Fitting an antibody to an Ada metal-binding domain

A surface that mixes charged side chains with greasy ones poses a chemical problem: a binder must cover the nonpolar patches without stranding a charge away from water or a partner. The site studied here, on an Ada DNA repair metal-binding domain-containing protein from Bacillota, was such a surface. It combined loops rich in lysine, arginine and cysteine with a helix bearing both leucine and glutamate.

Target sequence: MEREEKIKAVKNKDKRYDGQFFVAVKSTKIVCCPSCSSRTPLEKNIVFFDTLEEALINGYRPCKRCKPEMI

The binder was an antibody Fv, the paired variable domains of a heavy chain (HC) and a light chain (LC).

Starting design: VH: DVQLVESGGGLVQPGGSRKLSCSASGFTFSDYAMHWVRQAPEKGLEWVAYIIRDGKVAYYADTVKGRFTISRDDPKNTLFLQMTSLRSEDTAMYYCVRFKYSLHGPPELFWGQGTTLTVSS VL: DIVMTQATSSVPVTPGESVSISCRSSKSVQDDEGTSDLYWFLQRPGQSPQLLIYRASNRFSGVPDRFSGSGSGTAFTLTISRLEAEDVGVYYCMQSWETPYTFGAGTKLELK

A model of the two together, with the target as the first chain:
């Protein structure tokens, strides 16, 4: 697992990684897909999860914009 | 071709139980969140429940919460809806739906043909 | 829950005419980029619903160009120009902005 690679995918909004890992934002408690069109969060605020279920269990809610629960 | 085939409907008495099944084919079932939508003659369409692709987390309409349980068996490409404490207002055609959202393009959305549940004494 | 209201339940129609169907949501279904999470479906007699319009104004693949969607936020319209006999059925709007996703009660188009 390479955090730097995941950060790069998020900055590039890379659709290829949608469904492979999930981008949780600590400050908002929202979980997104990597390609989400929302503003890229500060790196220190990002927690990565391998599955959506892990993010939901940890109290993050799905982004209404990218709908990670439906990708 | 994508195919969703619901079964398990029929006549049930109030207070009874029933388990609906949806057999999926033509796609990688485990890659999709799956949904149940029902249609009653006088109430129209209602989104009943869905279950996420990555696990067991599910969402339910308030009208069925505590009485219905959605589940999936990914090795068997099958979606389930376990219904208990059935009421006359649960009478409807129940559709299995594959709905994949796309942020920038068209969604992938397929409906099964439905199975009818009738709750009547 | 977001309530979707289709004020007109039934519209008698004649092939060749233009028809508009309205849908309103009880709160905005628009995201912060201006995209409204609003869908239109057609259910022909004896069939499952089929998608016509996604995100308020985008025609789904294979849907004839006589179908168009417009509106944003809380007010939406589906317009059918040069209506054909095969366009009869029940039209539903749906929002997917917030769970639970919700439908309008439907607007039935039926031949006079």
């Amino acid at each position: 697992m390479e955090r730097e690679e995941k950060i790069k995918a998020v900055k590039n909004k890379d659709k290829r990684y949608d469904g492979q890992f999930f981008v949780a934002v600590k400050s908002t408690k929202i979980v997104c897909c990597p390609s989400c069109s929302s503003r890229t969060p500060l790196e220190k605020n990002i927690v990565f999860f391998d599955t959506l279920e892990e993010a939901l269990i940890n109290g993050y809610r799905p982004c209404k914009r990218c709908k990670p629960e439906m990708i | 071709d994508v195919q969703l085939v619901e079964s398990g409907g029929g006549l049930v008495q109030p207070g009874g139980s029933r388990k609906l099944s949806c057999s999926a084919s033509g796609f990688t079932f485990s890659d999709y969140a799956m949904h149940w939508v029902r249609q009653a003659p006088e109430k129209g369409l209602e989104w009943v429940a869905y279950i996420i692709r990555d696990g067991k987390v599910a969402y339910y309409a308030d009208t069925v919460k505590g009485r219905f349980t959605i589940s999936r068996d990914d090795p068997k490409n099958t979606l389930f809806l376990q219904m208990t404490s059935l009421r006359s207002e649960d009478t409807a055609m129940y559709y299995c739906v594959r709905f994949k959202y796309s942020l920038h393009g068209p969604p992938e959305l397929f409906w099964g043909q439905g199975t009818t549940l009738t709750v009547s004494s | 829950d977001i309530v979707m209201t289709q004020a007109t339940s039934s519209v008698p129609v004649t092939p060749g005419e233009s028809v508009s169907i309205s849908c309103r949501s009880s709160k905005s279904v628009q995201d912060d980029e201006g995209t409204s999470d609003l869908y239109w479906f057609l259910q022909r007699p004896g069939q499952s619903p089929q998608l016509l319009i996604y995100r308020a104004s985008n025609r789904f693949s294979g849907v004839p160009d006589r179908f168009s969607g417009s509106g944003s936020g809380t007010a939406f319209t589906l317009t059918i120009s040069r209506l054909e006999a095969e366009d009869v059925g029940v039209y539903y709007c749906m929002q997917s902005w917030e769970t639970p996703y919700t439908f309008g009660a439907g607007t039935k188009l039926e031949l006079k």

Every structure and outcome below was computed, with binding predicted from a model's rating of the interface and never measured. A script chose the swaps, and each candidate was built on and compared with the template, the best design up to that point. Binder residues carry HC or LC and are numbered sequentially along each chain, not by an antibody scheme. Residues without a chain label belong to the target.

1. The candidate combined HC I52T, LC T35N and LC E98D. HC I52 had rested against target L52, E53 and L56, LC E98 had packed and formed a salt bridge with K64, and LC T35 had no stable contact. The swaps were predicted to be tolerated, and the template stayed. HC T52 touched E69 instead, LC N35 made no lasting contact, and LC D98 kept the salt bridge, suggesting that a shorter acid could still serve K64.

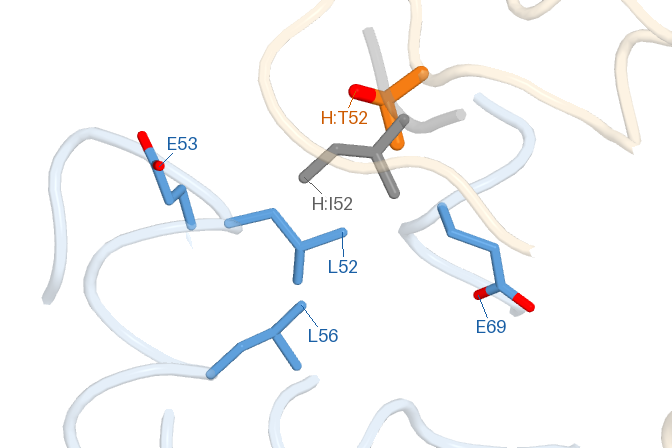
HC I52T beside target L52, E53, L56 and E69, with the old side chain gray, the new one orange and target residues blue. Throughout, dashed lines are the polar contacts of just the one model drawn; only those that persist from model to model count as bonds in the text.

2. HC D54V and HC G55N changed neighbors in CDR-H2. HC D54 had touched target T51 and hydrogen-bonded to the backbone of L52, while HC G55 had grazed E53. This candidate ranked worse and was dropped. The model could not place it reliably, so any reason is tentative: valine's side chain cannot hydrogen-bond, and the loop may have needed glycine's flexibility.

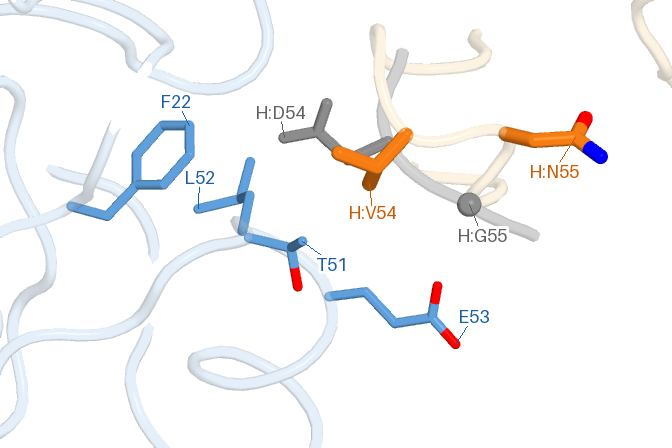
HC D54V and HC G55N near target F22, T51, L52 and E53.

3. Next came HC D31H, HC D54Y and HC Y101S. HC D31 had only brushed target I71, and HC D54 had met T51 and L52. HC Y101 had lain against C66, K67 and M70, with hydrogen bonds to the backbones of R65 and M70. Predicted binding was weaker, and no trustworthy pose emerged. Losing so well-connected an aromatic ring was a plausible cause, though the other swaps could have contributed.

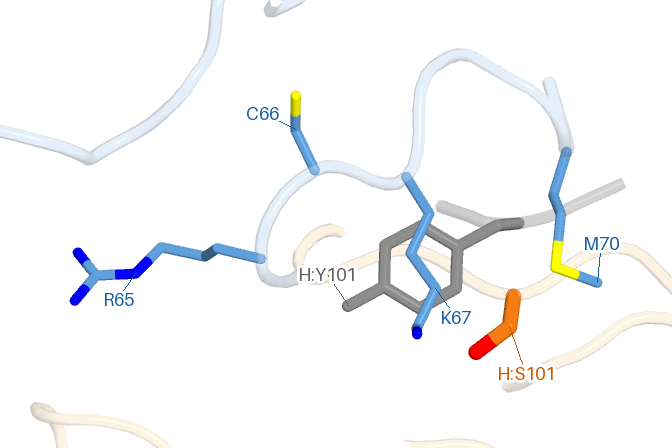
HC Y101S with target R65, C66, K67 and M70.

4. HC V57P was joined by HC L109I and LC E98D. HC V57 had packed against target E53 and L56, HC L109 had no regular partner, and LC E98 had paired with K64. The set was predicted to be damaging and left the pose uncertain. Since LC E98D had been tolerated in candidate 1, suspicion fell on the HC swaps, particularly proline, which restricts the backbone.

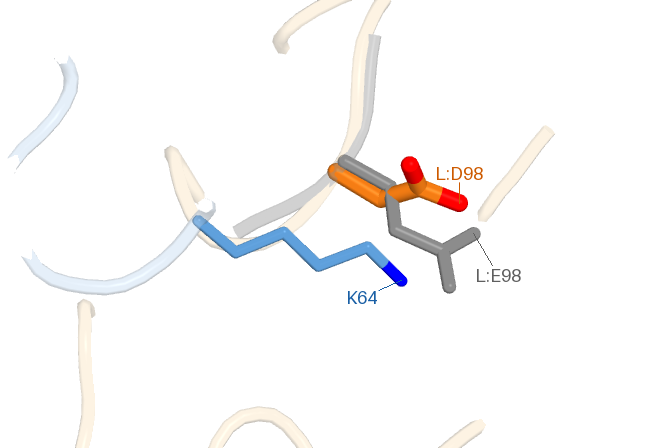
LC E98D near target K64, with the variant laid onto the template's pose.

5. This candidate carried HC I52A, HC G55N and LC E98W. The original HC residues had faced the target helix around E53, and LC E98 had supplied a countercharge for K64. It ranked lower, with no dependable pose. Alanine may have covered too little of the helix, and tryptophan could not form the salt bridge. HC G55N had now appeared in two weaker candidates, but never alone.

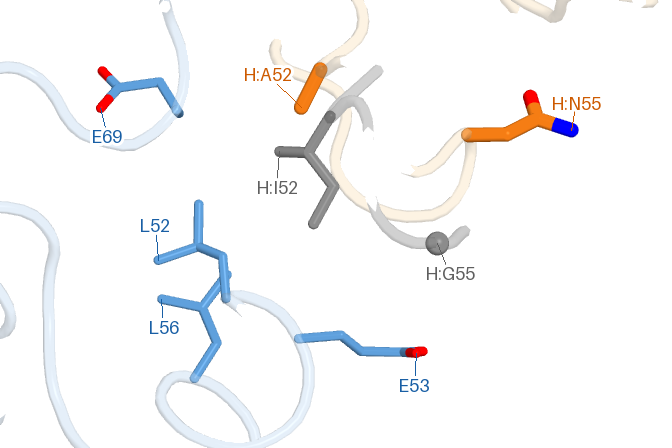
HC I52A and HC G55N near target L52, E53, L56 and E69.

6. HC G55L, HC V57T and HC L103K were tried together. HC G55 had skimmed target E53, HC V57 had touched E53 and L56, and HC L103 had nestled against C36 and R65. The swaps were predicted to diminish binding, and the model settled on no clear arrangement. A lysine beside R65 could have been repelled, while threonine offered L56 a more polar neighbor.

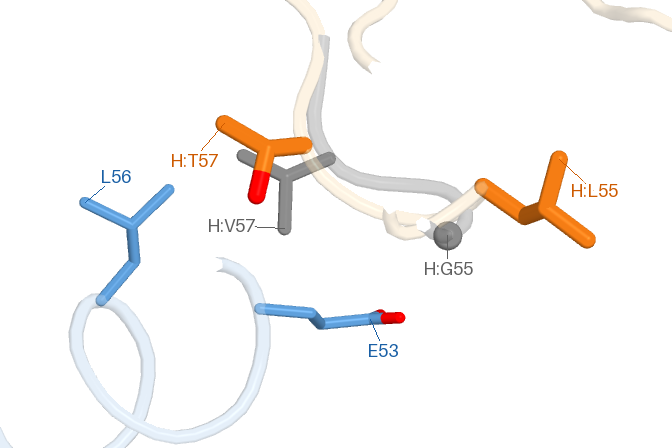
HC V57T and HC G55L near target E53 and L56, with the variant laid onto the template's pose.

7. The swaps were HC D54N, HC H104Y and LC S96D. HC D54 had contacted target T51 and L52, HC H104 had just reached K15, and the backbone of LC S96 had hydrogen-bonded to K67. Predicted binding was about the same, so the template was retained. HC Y104 packed against K15 and hydrogen-bonded to the backbone of S35, LC D96 preserved the bond to K67, and HC N54 merely grazed E53. Gains and losses may have canceled.

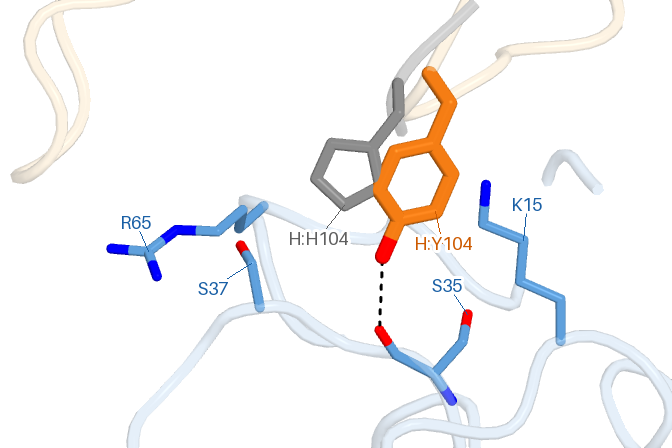
HC H104Y with target K15, S35, S37 and R65.

8. HC Y50N and HC V57A shortened side chains that had leaned on target E69 and on E53 and L56, respectively. The pair ranked worse and yielded no reliable complex. Both swaps removed nonpolar surface, which probably loosened the fit.

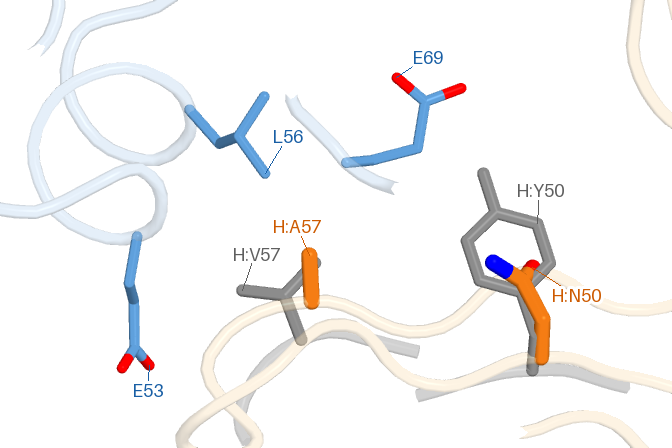
HC V57A and HC Y50N near target E53, L56 and E69, with the variant laid onto the template's pose.

9. LC E33D was paired with LC W97R. LC E33 had hydrogen-bonded to target S37 and formed a salt bridge with R65, and LC W97 had lain against K64. Weaker binding was predicted, without a credible pose. The shorter acid may have fallen short of its partners, or arginine may have been unwelcome near the positive K64, R65 and K67.

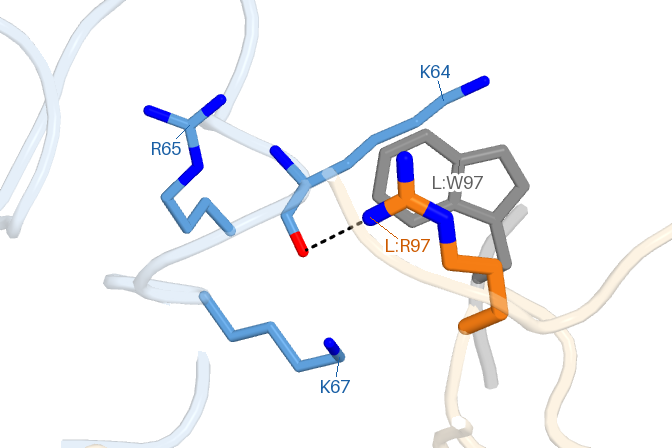
LC W97R near target K64, R65 and K67.

10. HC K100L, HC L103R and LC W97R replaced residues that had packed against target I71, against C36 and R65, and against K64, respectively. The combination was predicted to be damaging, and its placement remained unresolved. As in candidates 6 and 9, positive charge had been added facing a basic loop, which made repulsion a reasonable inference.

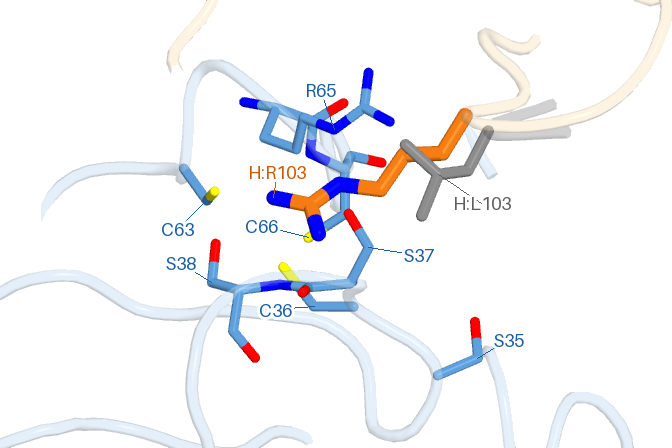
HC L103R near target C36, S37, R65 and C66, with the variant laid onto the template's pose.

11. HC K56N and HC V57Y were combined with HC G105E. The backbone of HC K56 had hydrogen-bonded to target E53, HC V57 had touched E53 and L56, and HC G105 had no consistent contact. This candidate ranked higher and became the template. HC N56 kept the backbone bond, HC Y57 packed against L56, and HC E105 formed a new salt bridge with K15. The added charge pair or the larger ring could have helped, but neither was tested alone.

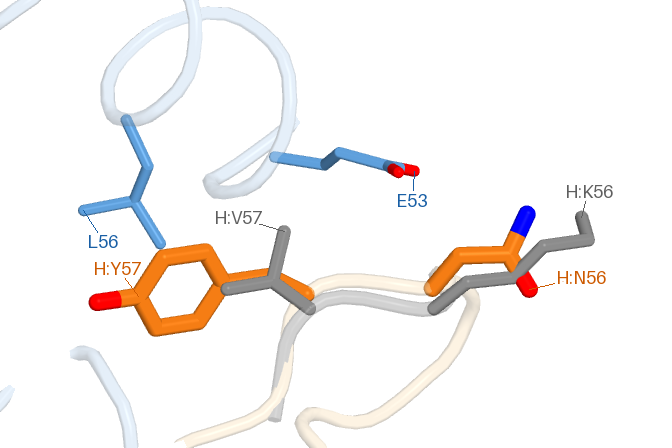
HC V57Y and HC K56N with target E53 and L56.

12. HC H104Y was tried with LC S96L. HC H104 had lightly touched target K15 and S35, and LC S96 had bonded to K67 through its backbone. The pair was predicted to boost binding greatly and was carried forward. HC Y104 packed against S35 and hydrogen-bonded to its backbone. LC L96 kept its bond and added packing against K67 and M70, although HC I52 lost touch with L52. Because HC H104Y had brought no net gain in candidate 7, leucine's cover of M70 was an attractive explanation, but the template and companion swaps had also differed.

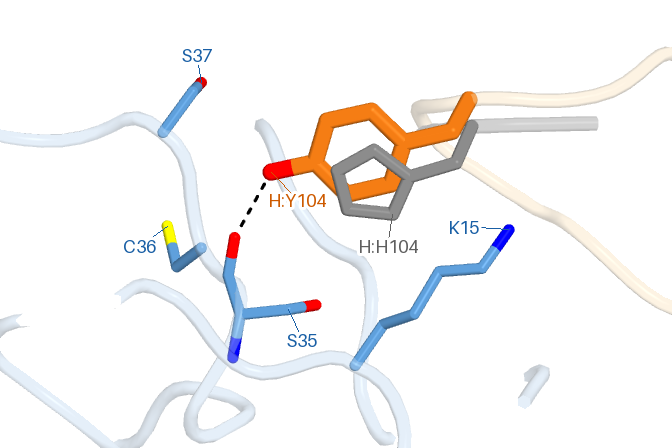
HC H104Y with target K15, S35, C36 and S37.

13. HC Y57R and HC L103I altered the residues lying against target L56 and against C36, R65 and C66, respectively. Predicted binding was far weaker, and the candidate was discarded. HC R57 still touched L56, and HC I103 kept its predecessor's partners while adding S37. Elsewhere, HC H35 lost M70, and both HC I52 and HC N56 lost E53. A charge against L56 or isoleucine's different branching may have shifted the fit, though these contacts did not fully explain so large a drop.

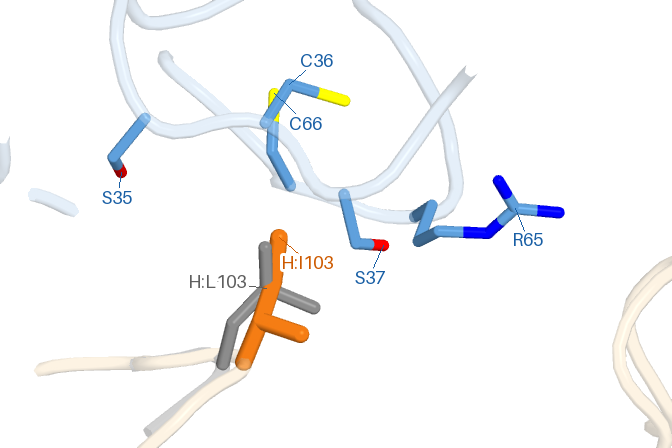
HC L103I with target S35, C36, S37, R65 and C66.

14. Tyrosines entered through HC N56Y, HC F99Y and LC E98Y. The old residues had provided, in turn, a backbone hydrogen bond to target E53, packing against M70, and packing and a salt bridge with K64. The candidate ranked lower and was set aside. The HC tyrosines preserved those contacts, but LC Y98 could only pack against K64, and LC L96 lost its packing with K67 and M70. These losses probably outweighed new packing by HC Y50 on M70 and HC Y101 on R65.

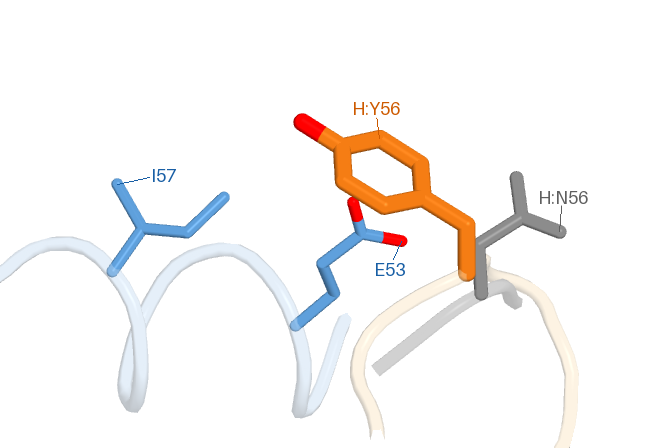
HC N56Y with target E53 and I57.

15. HC Y50I came with LC E98D and LC T99I. HC Y50 had rested against target E69, LC E98 had packed and paired with K64, and LC T99 had no steady partner. The swaps were predicted to be advantageous, making this the new template. Both isoleucines packed against E69, and LC D98 held the salt bridge. HC I52 regained L52, LC K27 no longer sat near the like-charged K64, and LC L96 lost its packing with K67. Better nonpolar cover of E69's carbon stem may have helped, though no swap could be credited individually.

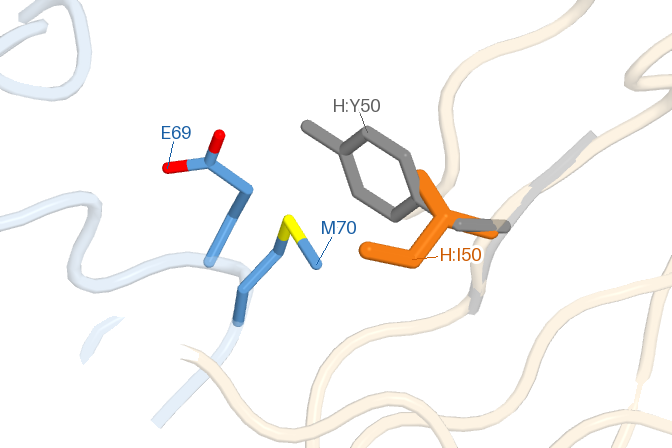
HC Y50I with target E69 and M70.

16. HC D31M and HC E108Q each removed an acid. HC D31 had scarcely reached target I71, and HC E108 had no persistent contact. The candidate ranked level with the template, which was kept. Neither new residue engaged the target further, consistent with their peripheral positions. The salt bridge from HC E105 to K15 disappeared, suggesting that it was not essential in this design.

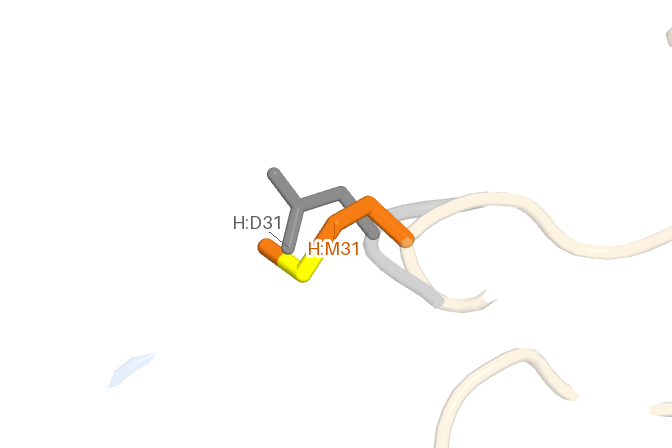
HC D31M, with no target residue close enough to be drawn.

The best design overall was candidate 15, which ranked far higher than the start and had a confidently predicted interface. It carried HC Y50I, K56N, V57Y, H104Y and G105E, together with LC S96L, E98D and T99I.

Final design: VH: DVQLVESGGGLVQPGGSRKLSCSASGFTFSDYAMHWVRQAPEKGLEWVAIIIRDGNYAYYADTVKGRFTISRDDPKNTLFLQMTSLRSEDTAMYYCVRFKYSLYEPPELFWGQGTTLTVSS VL: DIVMTQATSSVPVTPGESVSISCRSSKSVQDDEGTSDLYWFLQRPGQSPQLLIYRASNRFSGVPDRFSGSGSGTAFTLTISRLEAEDVGVYYCMQLWDIPYTFGAGTKLELK

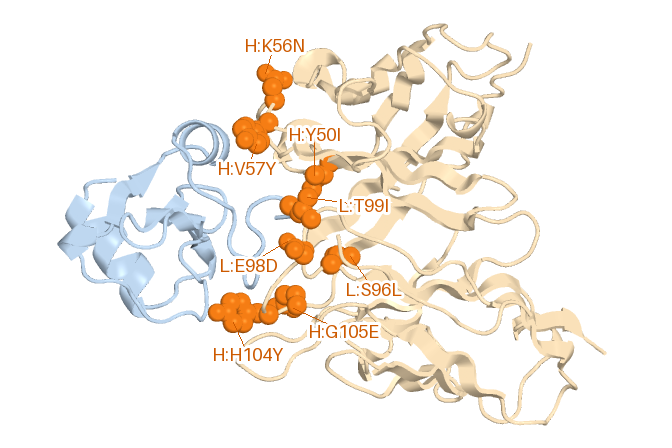
The whole final complex, with the target pale blue, the binder pale orange and the side chains that differ from the start as orange spheres.

For this target, the predictions favored a nonpolar and aromatic center bordered by acids. HC Y101 engaged the stretch from target R65 to M70, while HC F99, LC L96 and LC Y101 also covered M70. Leucine at HC 103 suited C36, R65 and C66, and tyrosine at HC 104 reached the backbone of S35. Isoleucines at HC 50 and LC 99 flanked E69, and HC I52 and HC Y57 covered the helix around L56. Around this center, LC D31, D32 and E33 paired with R65, LC D37 with K67, LC D98 with K64 and, less critically, HC E105 with K15.

The predictions argued against positive charge at HC 103 or LC 97, replacing the acid at LC 98 with an aromatic, shrinking HC Y101, and replacing glycine at HC 55. They also disfavored small or charged residues at HC 57, and even isoleucine at HC 103 was suspect. Because every swap came with others, these preferences remain inferences from combinations.